Client: The target is an HNH nuclease domain-containing protein.

Target sequence: MALTKKQRAELRMKFGGRCAYCGCELGEKWHADHVKPVIRFDGNMLHQERDDISNMVPECHPCNLHKHCSSLEDYRRIISDGRREFLASGKGKALVRMGLVEMKSDPVVFWFEKYQEGATA

Starting minibinder sequence: KWKNMSKEERERAIDMFEKRYYELHRYYMREYFRWKARKGGDNEDDDYKFFRRMMRKIHRLMRSFWDRYFR

Folding the sequences together gives this model.
Amino acid sequence: MALTKKQRAELRMKFGGRCAYCGCELGEKWHADHVKPVIRFDGNMLHQERDDISNMVPECHPCNLHKHCSSLEDYRRIISDGRREFLASGKGKALVRMGLVEMKSDPVVFWFEKYQEGATA
Amino acid sequence: KWKNMSKEERERAIDMFEKRYYELHRYYMREYFRWKARKGGDNEDDDYKFFRRMMRKIHRLMRSFWDRYFR
């Protein structure tokens, strides 16, 4: 659905002006993402009932490229896979060994899952 | 076939399409991270080209499923 300027401005600020997933400050290029995804294929939309602002969050461009139209839990797995591939690489191992990177093993938690209104990050 | 399907058949077809779509997307994202880890990533243009190729491949692989159930 097309958001009005007012709706888009409200969405941008929904989680403190930050990307709902990674928590980075949103720049000029950002996206309205469907948390429960819609899939566009061959000029059609699957899960059209999900195409509503209540199912939308603000998203930075890098997260948009990585998540695309995946489910939330699949995106969590995608990020976990990225962490694992970095740690398995020679570059990743060297940086960790040298103490230049400390990689957390905690479960992936998105910014919007820990955001508290009024506790602006 | 879409027009002749019951509500339950339509919902199952959407679910099956979605699950296969997510499986492909997750697979290609793992390949993306392997590529980035080995090569070191040069710029945004290379990443964009990867994602464009990924989406074209997913669309191609999903075409017969789409034509069977949603046409």
């Amino acid at each position: 659905m097309a958001l009005t300027k007012k709706q888009r401005a409200e969405l941008r600020m929904k989680f403190g002006g930050r990307c709902a997933y990674c928590g980075c400050e949103l720049g000029e290029k950002w996206h309205a993402d469907h948390v429960k995804p819609v899939i566009r294929f061959d000029g059609n939309m699957l899960h059209q009932e999900r195409d509503d602002i209540s199912n939308m969050v603000p998203e930075c461009h890098p997260c948009n490229l990585h998540k695309h139209c995946s489910s939330l839990e699949d995106y969590r797995r995608i990020i976990s896979d990225g962490r694992r591939e970095f740690l398995a690489s020679g570059k990743g191992k060297a940086l960790v060994r040298m103490g230049l990177v400390e990689m957390k093993s905690d479960p992936v938690v998105f910014w919007f899952e820990k955001y508290q209104e009024g506790a602006t990050a | 076939k879409w027009k002749n399907m019951s509500k339950e058949e339509r919902e199952r077809a959407i679910d099956m399409f979605e699950k296969r779509y997510y499986e492909l997307h997750r697979y290609y994202m793992r390949e993306y991270f392997r590529w980035k880890a080995r090569k070191g990533g040069d710029n945004e243009d290379d990443d964009y080209k990867f994602f464009r190729r990924m989406m074209r491949k997913i669309h191609r692989l999903m075409r017969s499923f789409w034509d069977r159930y949603f046409r």

Consultant: All structures and binding changes here are computed predictions, not measurements.

Client: What does the binder swap Tyr48Glu do?

Consultant: The modelled interaction gets stronger, and this design becomes the reference, the base for further swaps. Tyr48, in the binder's second helix, has no stable partner, whereas Glu48 lies against target His61 and hydrogen-bonds to it. A flexible carboxylate probably suits that histidine better than the bulky ring does.

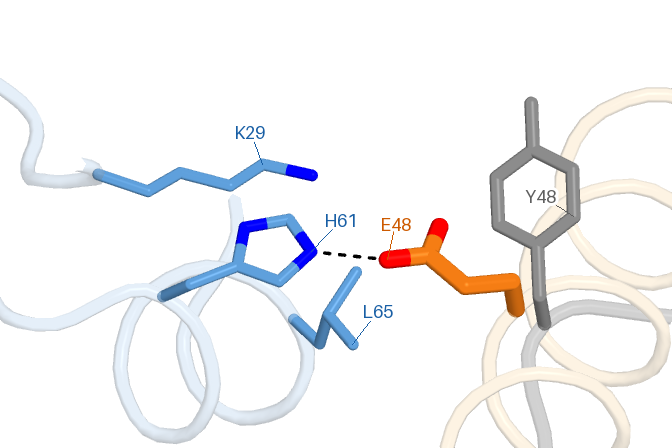
Tyr48Glu beside target Lys29, His61 and Leu65, with the old side chain gray, the new one orange and target residues blue. Only one of the repeated predictions is pictured each time, with dashes for its possible hydrogen bonds; the discussion ignores those that don't recur across predictions.

Client: How about Arg10Gln in the first helix?

Consultant: The modelled interaction is essentially unchanged, so the reference keeps Arg10. Neither side chain makes lasting contact with the target, which may be why the charge matters little.

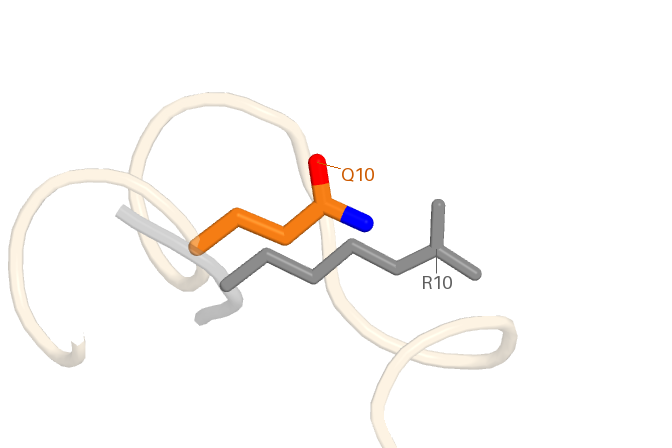
Arg10Gln, with no target residue near enough to show.

Client: What happens with His25Asp, Phe33Leu and Met55Leu together?

Consultant: They weaken the modelled interaction and are dropped. The binder shifts, and its Asp25 hydrogen-bonds to target His68, giving up the bond His25 makes to the target's His66 backbone. Binder Phe33 covers target Ile78, Gly82 and Glu85, but Leu33 meets His66 instead. Leu55 loses methionine's contact with target His68. Any of these changes could contribute.

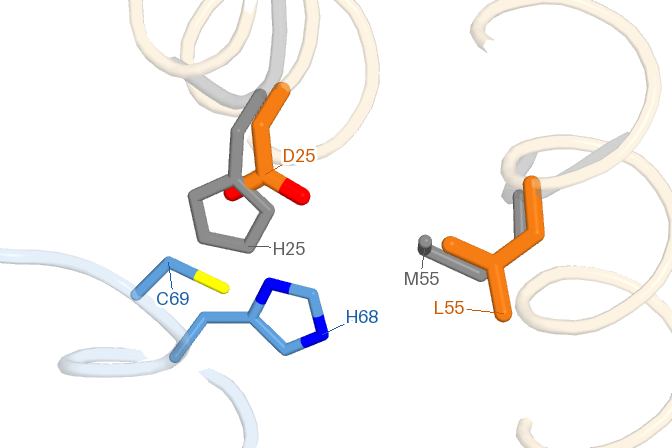
His25Asp and Met55Leu near target His68 and Cys69, with the old binder overlaid on the new pose.

Client: And Arg63Gln with Phe70Met?

Consultant: The modelled interaction gets weaker, and the reference stands. In the binder's second helix, Arg63 forms a salt bridge with target Asp42; neutral glutamine loses it and keeps only the contact with target Phe41. In the binder's tail, Phe70 rests on target Leu46, while Met70 finds no regular partner. This trial cannot separate the two losses.

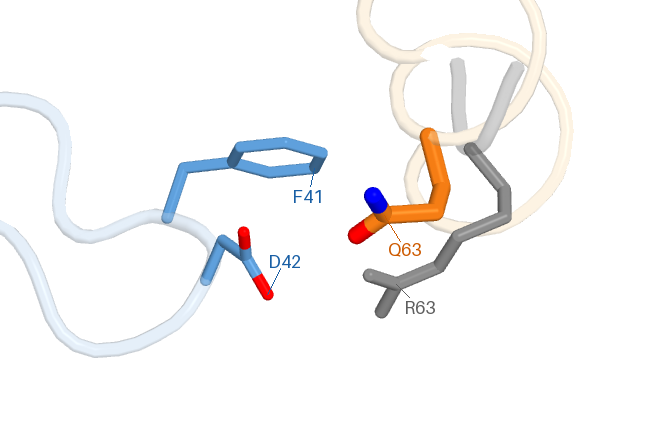
Arg63Gln beside target Phe41 and Asp42.

Client: What about Arg26Asp, Lys39Trp and Met62Phe?

Consultant: The modelled interaction becomes far weaker, so none is kept. In the reference, binder Arg26 pairs with target Asp74, Met62 leans on target Phe41, and Lys39 has no settled contact. Aspartate might repel Asp74, or phenylalanine might crowd Phe41, but the variant cannot be placed reliably on the target, so these are guesses.

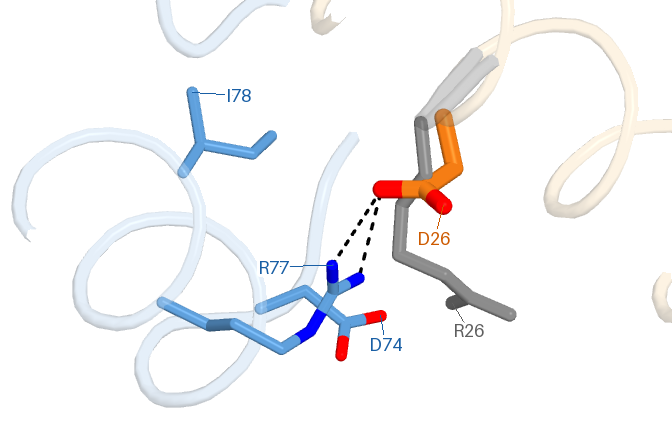
Arg26Asp with target Asp74, Arg77 and Ile78.

Client: How do Lys39Gly, Gly40Ala and His59Asn fare?

Consultant: They give a weaker modelled interaction and are set aside. Binder His59 sits against target Phe41, which the smaller asparagine only grazes. Binder positions 39 and 40, where the first helix ends, hardly engage the target. Lost ring packing is a plausible cause, though moving a glycine could also disturb the turn.

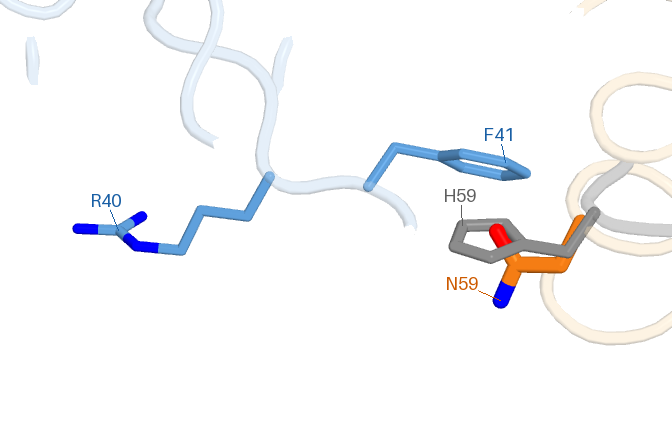
His59Asn next to target Arg40 and Phe41.

Client: What does Arg63Gln do alone?

Consultant: The modelled interaction weakens, so Arg63 stays in the reference. Glutamine again touches target Phe41 but loses the salt bridge to Asp42. That charge pair appears useful in this design, and the swap is costly even without Phe70Met.

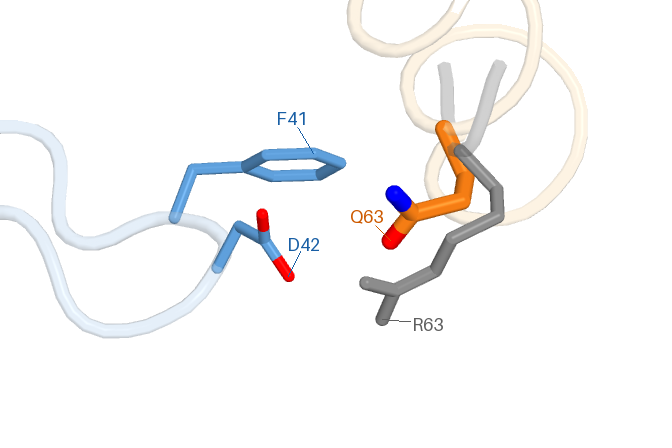
Arg63Gln as a single swap, with target Phe41 and Asp42.

Client: What comes of Ala37Ile plus Met55Arg?

Consultant: The modelled interaction gets stronger, and both swaps enter the reference. Late in the binder's first helix, Ala37 only brushes the target; Ile37 fits against target Glu85 and Phe86, and its backbone hydrogen-bonds to Lys91. Binder Arg55 keeps methionine's packing on target His68 and adds a hydrogen bond to it. Better filling and the added polar contact could each help, but neither is isolated.

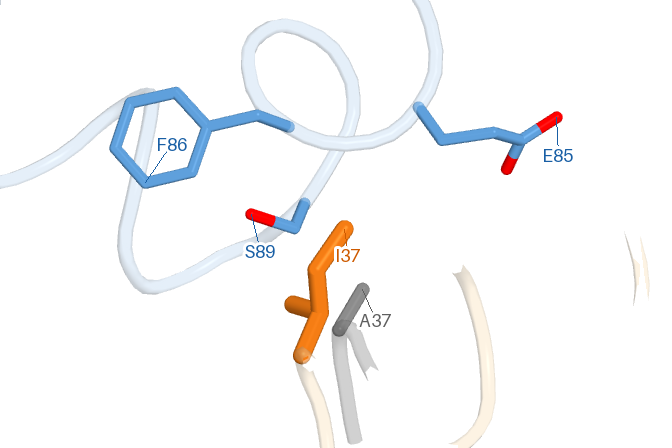
Ala37Ile beside target Glu85, Phe86 and Ser89.

Client: And Glu18Gln, Arg38Pro and Trp66Arg?

Consultant: The modelled interaction is much weaker, and the swaps are discarded. Binder Gln18 keeps a hydrogen bond to target His47 but lacks glutamate's salt bridge to Arg50. Binder Trp66 spans target Phe41, Asn44 and Leu46; arginine leaves the latter two, though it pairs with Asp42. Proline may also distort the end of the first helix. The new salt bridge evidently does not offset the rest.

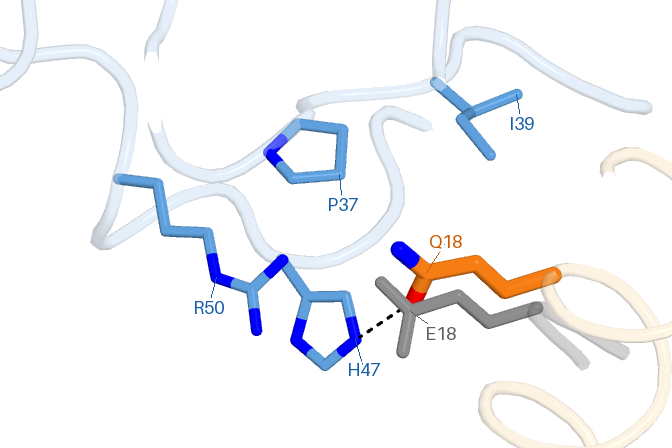
Glu18Gln among target Pro37, Ile39, His47 and Arg50.

Client: What is the effect of Arg26Glu with Tyr32Leu?

Consultant: A far weaker modelled interaction, leaving the reference as it is. Binder Arg26 bridges to target Asp74 and lies along Arg77 and Ile78. Glu26 pairs with Arg77 instead, but loses that packing and approaches the target's negative Asp81. Binder Leu32 also loses tyrosine's contact with target His66. Both trials with an acid at position 26 suggest that the nearby aspartates disfavor one, although both include other swaps.

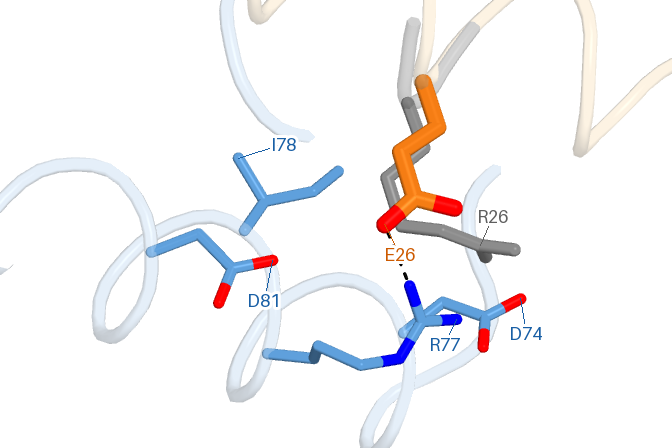
Arg26Glu with target Asp74, Arg77, Ile78 and Asp81.

Client: How about Arg55His, His59Phe and Trp66Leu?

Consultant: This set weakens the modelled interaction and is not adopted. Binder His55 preserves arginine's packing and hydrogen bond with target His68. Phe59 still meets target Phe41 but cannot make the hydrogen bond that His59 now offers target Asp42. Leu66 reaches only target Phe41, losing Asn44 and Leu46, probably because it lacks tryptophan's breadth.

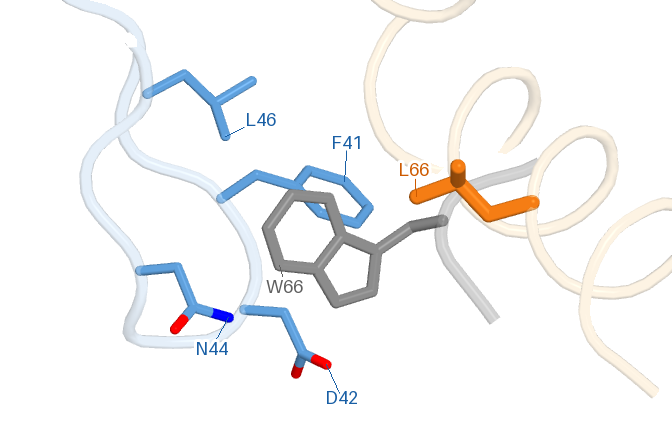
Trp66Leu beside target Phe41, Asp42, Asn44 and Leu46.

Client: What do Tyr22Ala, Met62Leu and Arg63Gln do together?

Consultant: They strengthen the modelled interaction, and all three join the reference. Binder Ala22 gives up tyrosine's packing on target Pro37, Ser70 and Ser71 and only skims Asp74, while Leu62 takes over methionine's place on target Phe41. Gln63 hydrogen-bonds to target Asp42. Going into this trial, Arg63 already lacks its earlier salt bridge, so glutamine may now have little to lose. The contacts do not explain why removing the tyrosine is tolerated, and no single swap can take the credit.

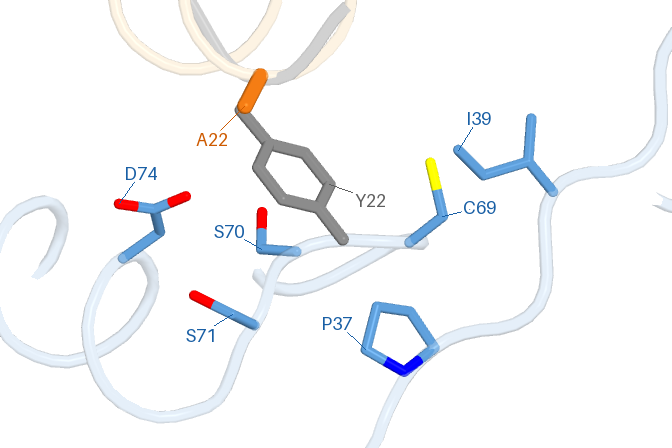
Tyr22Ala near target Pro37, Ile39, Cys69, Ser70, Ser71 and Asp74.

Client: And Phe70Tyr by itself?

Consultant: The modelled interaction gets weaker, so Phe70 remains. The binder's ring trades contact with hydrophobic target Leu46 for polar Asn44. The added hydroxyl plausibly favors that polar neighbor, at the expense of useful nonpolar packing.

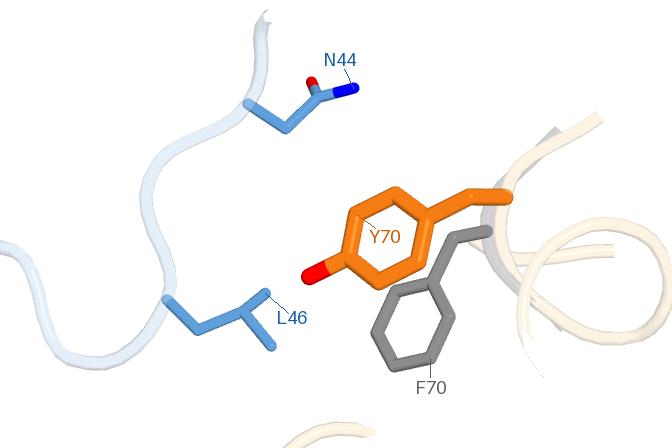
Phe70Tyr with target Asn44 and Leu46.

Client: What about Glu8Ala, Phe51Met and Trp66Arg?

Consultant: The modelled interaction weakens sharply, and none carries forward. Binder position 8 has no consistent target contact either way. Phe51 touches target Leu65 and His66, whereas Met51 keeps only Leu65. Arg66 retains target Phe41 but loses Asn44 and Leu46. Every trial replacing Trp66 loses ground, which suggests its broad ring matters, although it is never changed alone.

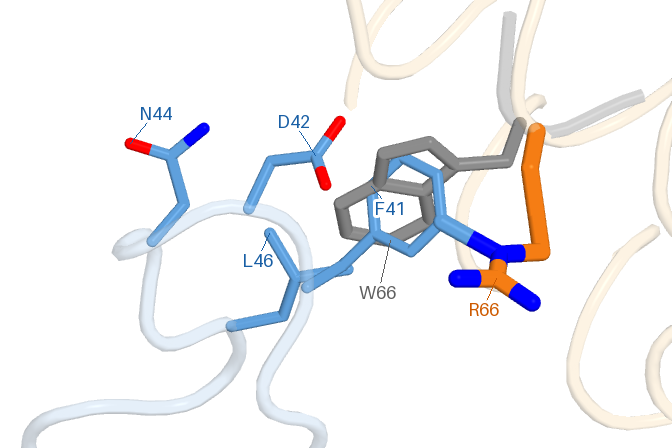
Trp66Arg beside target Phe41, Asp42, Asn44 and Leu46.

Client: How do Tyr27Lys, Gly40Asp and Asp45Lys turn out?

Consultant: The modelled interaction stays about level, and the reference is unchanged. Of the old binder residues, only Gly40 even grazes the target, at Lys91, and none of the new ones holds a contact. A salt bridge appears between binder Glu48 and target Lys29, without evident net benefit.

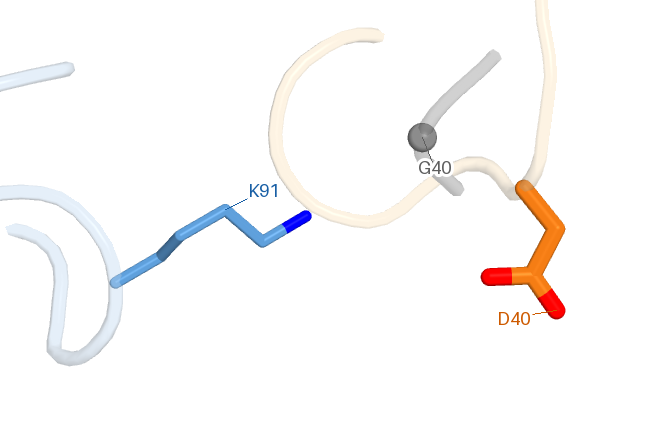
Gly40Asp near target Lys91.

Client: What happens with Met16Glu and Phe70Met?

Consultant: There is no real change in the modelled interaction, so neither is taken up. Binder position 16 stays off the interface. Here Met70 preserves phenylalanine's contact with target Leu46, unlike in its earlier trial. A flexible nonpolar side chain seems adequate when the surrounding design lets it reach that leucine.

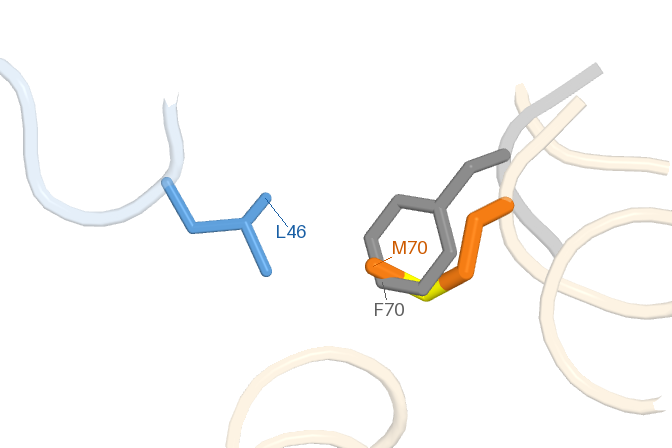
Phe70Met beside target Leu46.

Client: And Leu61Lys with Asp67Asn?

Consultant: The modelled interaction holds roughly steady, and the reference stays. Neither leucine nor lysine at binder position 61 engages the target. Asn67 removes a negative charge near target Asp42 but makes no contact of its own, suggesting that the repulsion costs little.

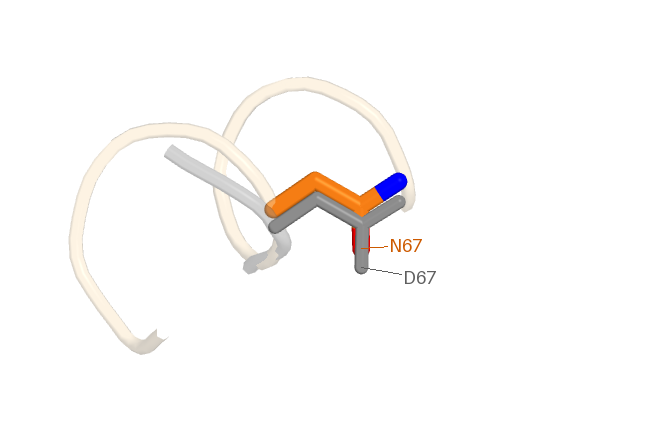
Asp67Asn, with no target residue close enough to show.

Client: Which design is best overall?

Consultant: The one carrying Tyr22Ala, Ala37Ile, Tyr48Glu, Met55Arg, Met62Leu and Arg63Gln. Its modelled interaction is far stronger than the starting design's, and its interface is predicted with confidence.

Final sequence: KWKNMSKEERERAIDMFEKRYAELHRYYMREYFRWKIRKGGDNEDDDEKFFRRMRRKIHRLLQSFWDRYFR

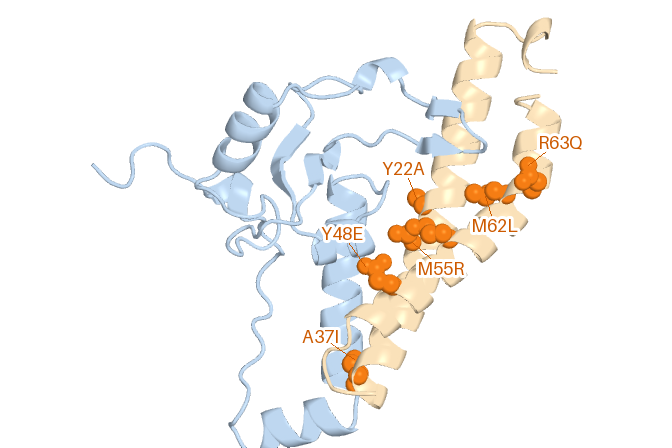
The whole final complex, with the target pale blue, the binder pale orange and side chains that differ from the start as orange spheres.

Client: So what does this target want from a binder?

Consultant: The predictions favor broad nonpolar cover over target Phe41 and Leu46, supplied by binder Phe17, Leu62, Trp66 and Phe70. Binder Phe33 and Ile37 cover the target helix from Ile78 to Phe86, while Tyr32 and Phe51 set rings against target His66.

They also favor hydrogen-bond partners around the target's histidines: Glu48 for His61, the only gain traced to a single swap, His25 for the His66 backbone, and Arg55 for His68. Elsewhere, binder Glu18 complements target Arg50, Arg26 faces target Asp74 or Asp81, and His59 and Gln63 hydrogen-bond to target Asp42. Arginine is preferred at binder position 63 when it can form that salt bridge.

The predictions argue against tyrosine at binder position 70 and, less certainly because the swaps come in groups, against acids at 26 and replacing the rings at 33, 51 or 66. Changing charges away from the interface brings little predicted benefit.